Engineer: The target is cytochrome b-c1 complex subunit 7: MALLRLGNRLWLNFCKSYQASVVSSLNQYGLKYDDIKVEDEDYQKALSRMSPEELQLRARRFKRAFDIDVKRKYLPEDLQKLQQPLEPYATKLIDDAKERRIEREILNTYN

The starting design is an antibody Fv: VH: EVQLQQSGTVLARPGASVKMSCEASGYTYTLYQMHWVKQRPGQGLEWIGAIFPYFGLISYIQKFKGKAKLTAVTSTTSVYMELSSLTNEDSAVYYCTLHPESDAMQYWGQGTLVTVSA VL: EIVLTQSPVTLSVTPGDSVSLSCRASRDVESFLHWFQQTSHESPRLLIKYASESASGIPSRFSGSGSGTDFTLSINSVETEDFGMYFCQQTDYEEYTFGGGTKLEIK

Predicted complex (target, then binder):
């Protein structure tokens, strides 16, 4: 019991530390987690369903991230604190696209 | 020692596609950009675009949108550029160059010669 | 689009001479201007980064100066291996343009 609890506590601490590292990197470059997800079939479908305004904001974040790195200057500290990098904007559209694809595959199996 | 190794010379016909590779050895950091530069014979350097593999970000100059496609292998420092719908204007040497985190285009590949002829 | 104008187009010198190569940007690029050397049949080589910082392994005879729109690459006592093409590049804007180059040739 104590050893299993210690193992779980170490794992949870690793996950928190890893998440904090990812969040720190995203804040430094002004990026969102949904920006860096693998652009598979479901993600591509999600992008096709985004508004032009959302796509423009995403494109501007990407351009800023390249610029930040080339200019050797992270996003200013006060702006980093205002970032909400884990706030989703594509996750629901990705999940919806995935569910529709899986449902289609299941229905084709029964036909 | 960091070295960028590019794939070999390509002879292609108009309308075809070519995919070339660039692999960095001796570079172990996760944050870097890989840039691609075109040089036609006897001419200057033209920036094509870049990929930021850690974030999966890609940028192209407008002229090369739809012409060039950049991809990366997440488990290595290998990146690829595919050129489509080749014409004589695409005959050039194509360089990859690695931009270390918060630095400049420090490392250059040896170049890939692409020749497009009928 | 930012245009970088390099002058002179060709510069003929004798080894041992000291020279200056000019790069003028069509708009303010602050210090985000870099210099590259390309000798015959080789890849470009970074000489100077961020207008005035020497790249790793570059001889001290190469130096850079300037900011904004006017930049200079100086070569103190040109050596025989220095002959070739020199390009400036700006990275202030996403379209990281190169200048047309200056050819440094013997005599």
């Amino acid at each position: 019991m104590a050893l299993l609890r210690l193992g779980n506590r170490l794992w949870l601490n690793f996950c928190k530390s890893y998440q904090a590292s990812v969040v720190s990197s995203l804040n430094q470059y002004g990026l969102k987690y949904d920006d860096i997800k693998v652009e598979d079939e479901d993600y591509q479908k999600a992008l096709s369903r985004m508004s032009p305004e959302e796509l423009q904001l995403r494109a501007r974040r990407f351009k800023r991230a390249f610029d930040i790195d080339v200019k050797r200057k992270y996003l200013p500290e006060d702006l980093q604190k205002l970032q909400q990098p884990l706030e989703p904007y594509a996750t629901k559209l990705i999940d919806d696209a995935k569910e529709r694809r899986i449902e289609r595959e299941i229905l084709n199996t029964y036909n | 020692e960091v070295q960028l190794q590019q794939s070999g010379t390509v002879l292609a016909r108009p309308g075809a596609s070519v995919k070339m590779s660039c692999e960095a050895s001796g570079y172990t950091y996760t944050l870097y950009q890989m840039h691609w530069v075109k040089q036609r014979p006897g001419q200057g350097l033209e920036w094509i675009g870049a990929i930021f593999p850690y974030f999966g970000l890609i940028s192209y100059i407008q002229k090369f949108k739809g012409k060039a496609k950049l991809t990366a292998v997440t488990s290595t420092t290998s990146v690829y550029m595919e050129l489509s719908s080749l014409t004589n204007e695409d005959s050039a040497v194509y360089y990859c160059t690695l931009h270390p985190e918060s630095d400049a285009m420090q490392y250059w590949g040896q170049g890939t010669l692409v020749t497009v002829s009928a | 689009e930012i245009v970088l104008t390099q002058s002179p187009v060709t510069l003929s010198v004798t080894p041992g001479d000291s020279v200056s190569l000019s790069c003028r940007a069509s708009r303010d690029v602050e210090s985000f201007l870099h210099w590259f050397q390309q000798t015959s049949h080789e890849s470009p080589r970074l000489l100077i980064k961020y207008a005035s910082e020497s790249a790793s392994g570059i001889p001290s005879r190469f130096s850079g100066s300037g900011s904004g729109t006017d930049f200079t690459l100086s070569i103190n006592s040109v050596e025989t291996e220095d002959f070739g093409m020199y390009f400036c590049q700006q990275t202030d804007y996403e379209e990281y343009t190169f200048g047309g180059g200056t050819k440094l040739e013997i005599k």

How does it sit on the target?

Analyst: Every structure and binding effect here comes from prediction, not laboratory measurement. Numbering is sequential along each chain, and binder residues are marked heavy or light.

Heavy Q33, A50, F52, L57 and S59 gather around target F66, on a helix, while heavy F55 covers target Y29, L31 and I36. Heavy Q33 and S102 hydrogen-bond to target D69. Heavy H99, light T91 and light Y96 surround target V70, and light D92 and E53 form salt bridges with target K71 and R72, respectively.

Engineer: What is your verdict on heavy S102E with light Y96H?

Analyst: Very unfavourable; predicted binding falls sharply. In the parent sequence, heavy S102 bonds through its backbone to target D69, and light Y96 rests on target V70. The mutant has no reliable pose, but a glutamate near that aspartate may be repelled.

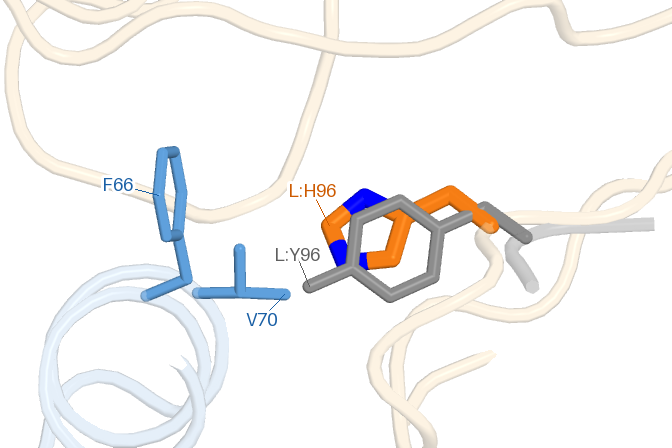
Light Y96H is overlaid on the parent pose near target F66 and V70, with the old side chain gray, the new one orange and target residues blue. Here and below, any dashes link polar atoms that lie close in one sampled model; the text goes by what most predictions agree on, which may be fewer bonds.

Engineer: After heavy L57I and heavy D103E, does binding go down?

Analyst: Yes, it is predicted to drop steeply. Heavy L57 in CDR-H2 lies against target L31, F62 and F66, whereas heavy D103 only grazes the target. Isoleucine branches nearer the backbone and may fit that hydrophobic patch poorly, though the mutant cannot be placed with confidence.

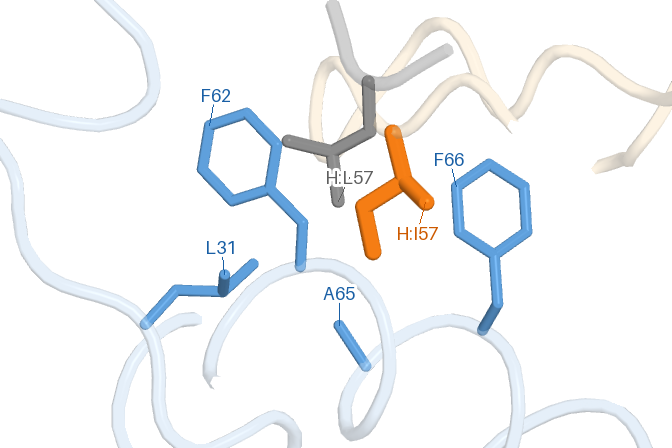
Heavy L57I is overlaid on the parent pose beside target L31, F62, A65 and F66.

Engineer: Would you expect heavy I51Y with heavy P100K to help engagement?

Analyst: No, I expect them to hinder it badly. Heavy I51 and P100 merely brush target F66 and D69, respectively, and no dependable pose emerges, so contacts do not explain this. The substitutions might distort CDR-H2 or CDR-H3.

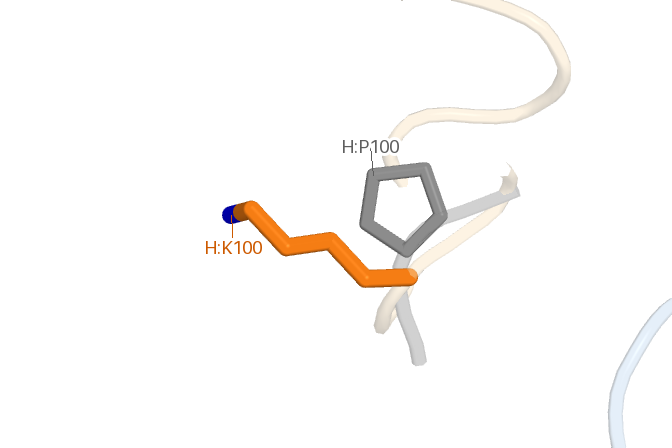
Heavy P100K is overlaid on the parent pose, with no target residue close enough to draw.

Engineer: Would heavy F52H with light Y96W count as affinity-maturing?

Analyst: No, predicted affinity erodes severely. Heavy F52 touches target Y29, F66 and D69, and light Y96 meets target V70. The mutant's placement is uncertain; histidine may be too polar for the first site, or tryptophan too bulky for the second.

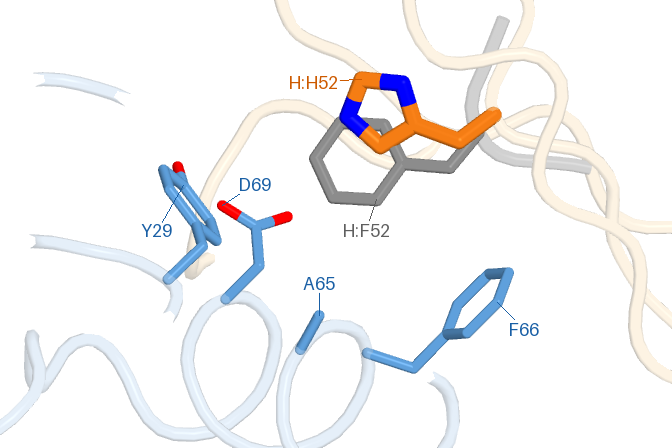
Heavy F52H is overlaid on the parent pose among target Y29, A65, F66 and D69.

Engineer: Tighter or looser after heavy F52Y and heavy E101D?

Analyst: Much looser in the prediction, with no settled pose. Tyrosine adds a hydroxyl to a ring already nestled against the target, and aspartate shortens the side chain that hydrogen-bonds to target Y29. Either could be responsible.

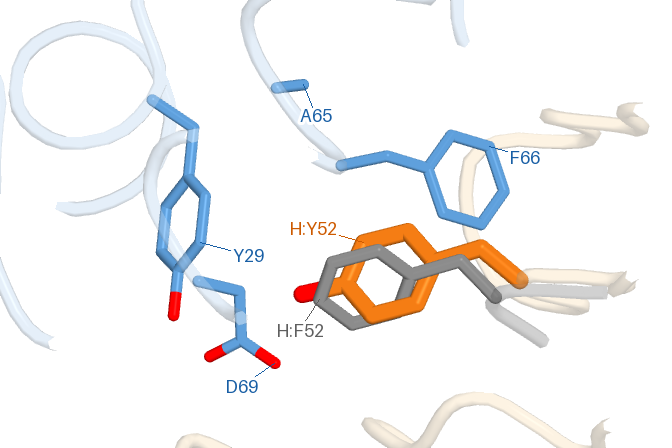
Heavy F52Y is overlaid on the parent pose among target Y29, A65, F66 and D69.

Engineer: How would you judge heavy S102G with light F32P?

Analyst: Neutral; predicted binding is about flat, and the parent sequence stays. Heavy G102 keeps the backbone hydrogen bond to target D69 but gives up contact with target R72. In CDR-L1, proline touches target V70 where phenylalanine touched target K71. The backbone bond needs no side chain, which may explain some of the tolerance.

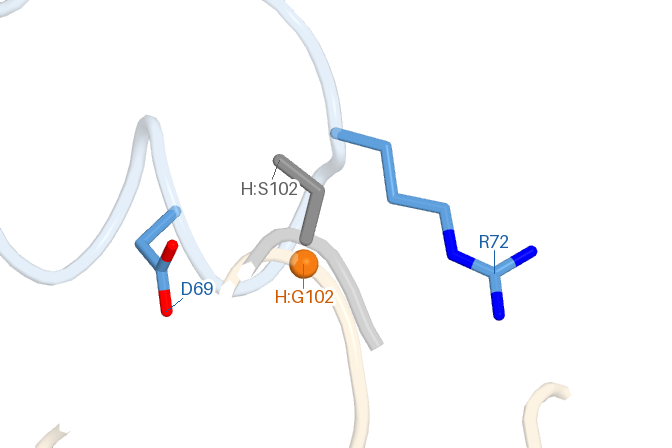
Heavy S102G is shown with target D69 and R72.

Engineer: Does binding fall with heavy F52V and light Y50F?

Analyst: Yes, computed binding falls a long way, leaving no trustworthy pose. Valine removes the ring lying against target Y29 and F66. Light Y50 in CDR-L2 leans on target R72 and hydrogen-bonds to the backbone of target V70, a bond that phenylalanine, lacking the hydroxyl, presumably loses.

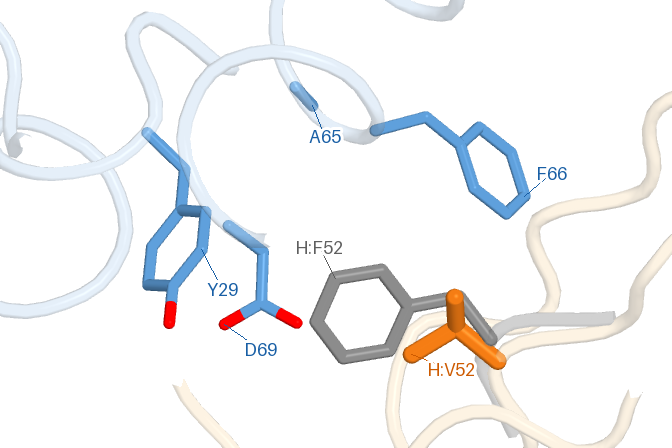
Heavy F52V is overlaid on the parent pose among target Y29, A65, F66 and D69.

Engineer: Should heavy F52S with heavy F55T help the binder engage?

Analyst: No, the pair is expected to hinder it greatly. The two parent rings cover target Y29, L31, I36 and F66 between them. The new contacts are uncertain, but small polar side chains probably cannot cover so much hydrophobic surface.

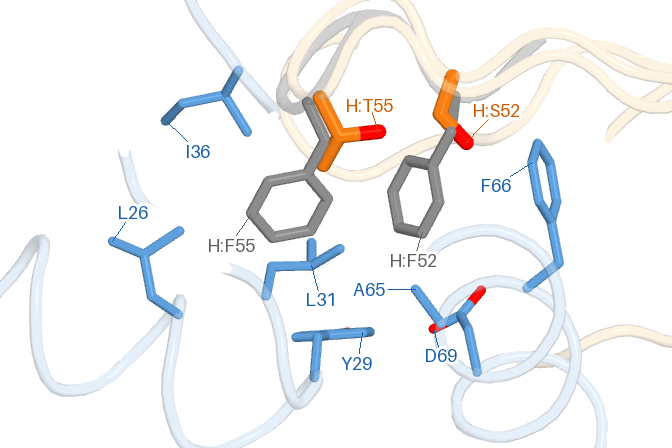
Heavy F52S and F55T are overlaid on the parent pose near target Y29, L31, I36 and F66.

Engineer: Do heavy L57M and heavy E101T mature affinity?

Analyst: No, they erode modelled affinity. Methionine keeps leucine's partners and adds target A65, while threonine hydrogen-bonds to target D69 instead of target Y29. Heavy F52 also loses contact with target Y29. That disturbed packing may outweigh the added contact, but neither substitution can be blamed alone.

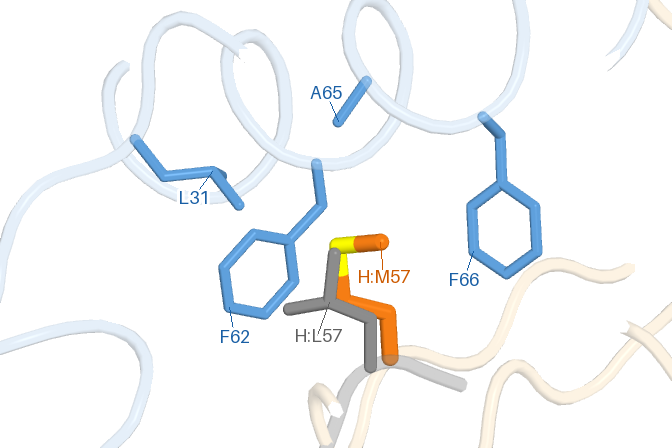
Heavy L57M is shown with target L31, F62, A65 and F66.

Engineer: Is binding tighter or looser with heavy L57I and light Y50G?

Analyst: Far looser, as computed, and the mutant finds no convincing pose. Glycine removes the whole side chain that meets target V70 and R72, while isoleucine again reshapes the residue facing target F62 and F66. Both parts of the interface may suffer.

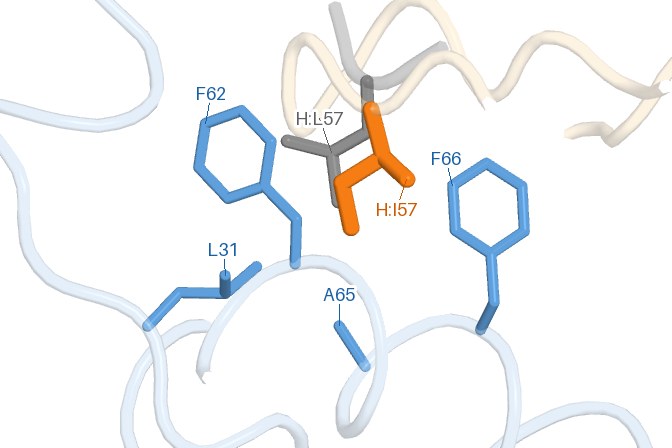
Heavy L57I is overlaid on the parent pose beside target L31, F62, A65 and F66.

Engineer: What verdict do heavy S59E and light Y50E get?

Analyst: Strongly unfavourable; predicted binding drops and the pose is unresolved. Heavy S59 sits against target F66, where a longer, charged side chain may be unwelcome. Light E50 could in principle pair with target R72, but it lacks tyrosine's flat packing surface.

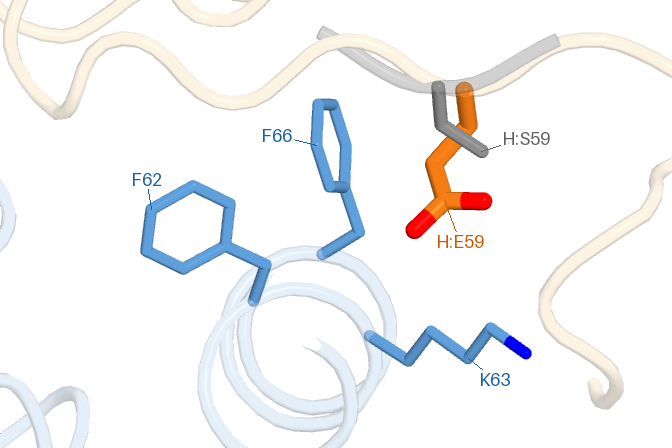
Heavy S59E is overlaid on the parent pose near target F62, K63 and F66.

Engineer: Does binding decline after light F32I and light Y96K?

Analyst: Yes, a large decline is predicted. The parent's aromatic rings lie on target K71 and V70, respectively. Both rings go, and lysine brings charge toward a hydrophobic valine. That may be costly, though there is no firm pose to confirm it.

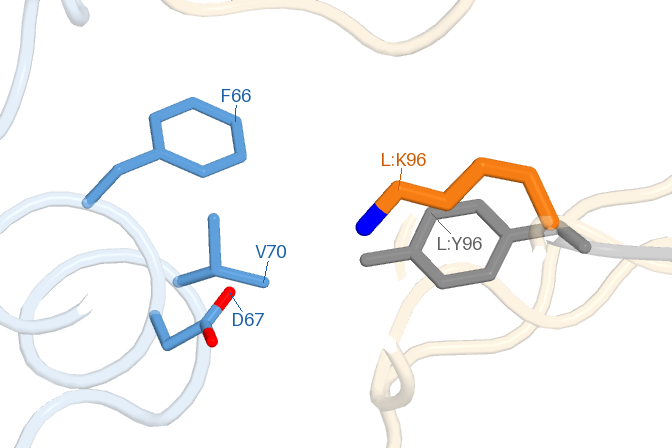
Light Y96K is shown with target F66, D67 and V70.

Engineer: Would you expect heavy G56R with heavy E101S to aid engagement?

Analyst: Yes, they are predicted to help, and this mutant becomes the parent sequence. Heavy G56 has no consistent target contact, whereas arginine reaches from CDR-H2 to hydrogen-bond with the backbone of target I36 and lie along target K37 and V38. Heavy S101 bonds to target D69 instead of target Y29.

Added reach and less negative charge near target D69 could both contribute. Threonine makes the same switch of partner in a losing mutant, so that bond alone guarantees nothing.

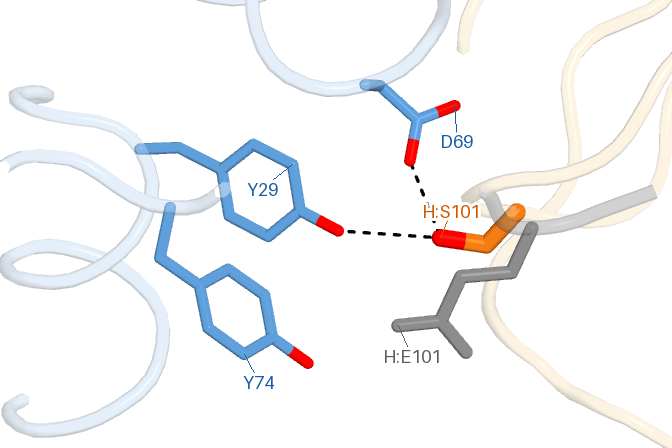
Heavy E101S is shown with target Y29, D69 and Y74.

Engineer: Would heavy L31F with heavy S102K be affinity-maturing?

Analyst: Yes, predicted affinity matures, and both carry forward. In CDR-H1, phenylalanine packs against target Y29, which leucine only skims. Heavy K102 keeps serine's contacts and adds a salt bridge to target D69, packing against target Y74, and hydrogen bonds to target Y29 and the backbone of target K73.

A salt bridge between light E94 and target K63 is lost. Lysine's charge and length appear to suit this site, although the new ring may share the credit.

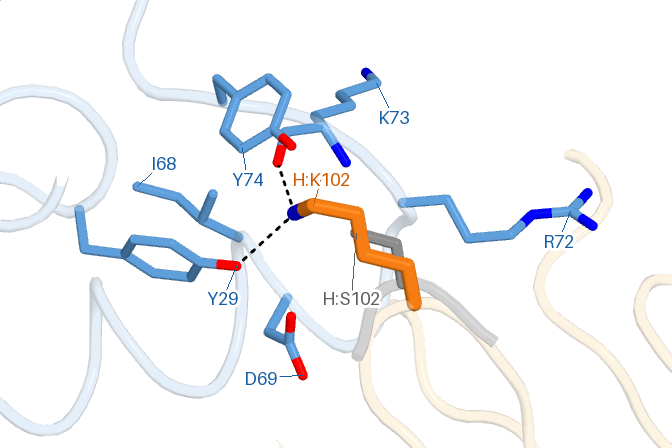
Heavy S102K is shown with target Y29, D69, R72, K73 and Y74.

Engineer: Tighter or looser after heavy A104G and light T91I?

Analyst: Tighter by prediction, so both join the parent sequence. Heavy G104 just reaches target R72, where alanine has no stable contact. In CDR-L3, isoleucine meets target V70 as threonine does, perhaps offering a better hydrophobic match.

Elsewhere, heavy F52 gains packing with target Y29, and heavy K102 trades its backbone bond to target D69 for packing. Heavy H99 and light Y96 leave target V70, and light K49 nears the like-charged target R72. These mixed shifts give no simple explanation.

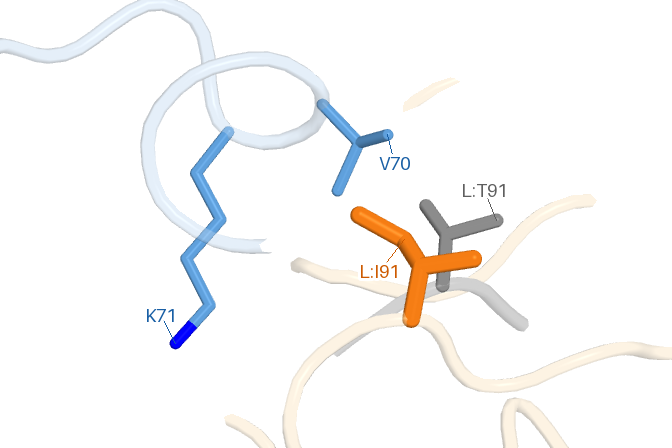
Light T91I is shown with target V70 and K71.

Engineer: What is your verdict on heavy Q33E with heavy L57I?

Analyst: Unfavourable; predicted binding goes down, and the pose changes. Heavy Q33 hydrogen-bonds to target D69 and the backbone of target F66. Glutamate still touches target F66, but pairs with target K63 and sits near the negative target D67. Heavy I57 leaves leucine's hydrophobic patch for target A59 and K63. Losing glutamine's hydrogen-bond donor or leucine's shape could drive the shift.

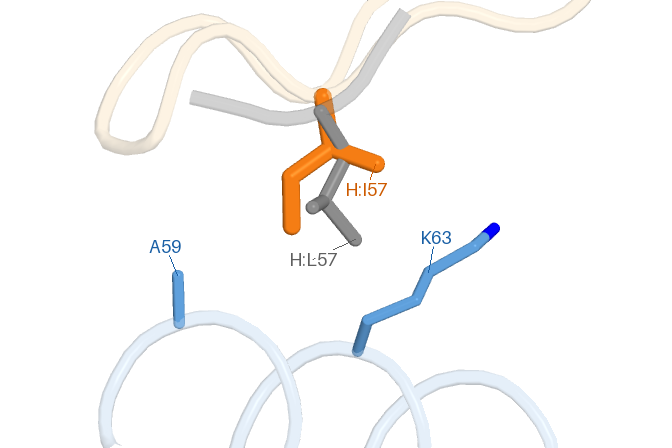
Heavy L57I is shown near target A59 and K63, with the parent binder overlaid on the new pose.

Engineer: Which design comes out best overall?

Analyst: The one carrying heavy L31F, G56R, E101S, S102K and A104G, plus light T91I. It has a confidently modelled interface and is predicted to bind far better than the starting design.

Its sequence is: VH: EVQLQQSGTVLARPGASVKMSCEASGYTYTFYQMHWVKQRPGQGLEWIGAIFPYFRLISYIQKFKGKAKLTAVTSTTSVYMELSSLTNEDSAVYYCTLHPSKDGMQYWGQGTLVTVSA VL: EIVLTQSPVTLSVTPGDSVSLSCRASRDVESFLHWFQQTSHESPRLLIKYASESASGIPSRFSGSGSGTDFTLSINSVETEDFGMYFCQQIDYEEYTFGGGTKLEIK

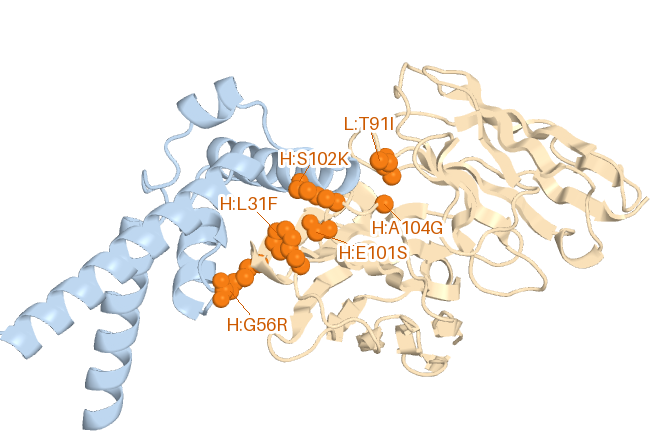
The whole final complex is shown with the target pale blue, the binder pale orange and side chains that differ from the start as orange spheres.

Engineer: So what does this target want from a binder?

Analyst: The predictions favour hydrophobic cover over target Y29, L31, I36, F62 and F66, supplied by heavy F31, F52, F55 and L57, with small heavy A50 and S59 alongside. Around target D69 they favour hydrogen-bond donors and positive charge, from heavy Q33, S101 and K102. Heavy R56 extends the interface to the backbone of target I36. Light I91 and Y50 hold target V70, light F32 lies on target K71, and acidic light D92 and E53 pair with target K71 and R72.

Because the substitutions come in pairs, individual preferences remain inferences. Still, the predictions argue against replacing heavy F52, heavy L57, light Y50 or light Y96, even with similar residues, and against putting glutamate at heavy positions 33, 59 or 102.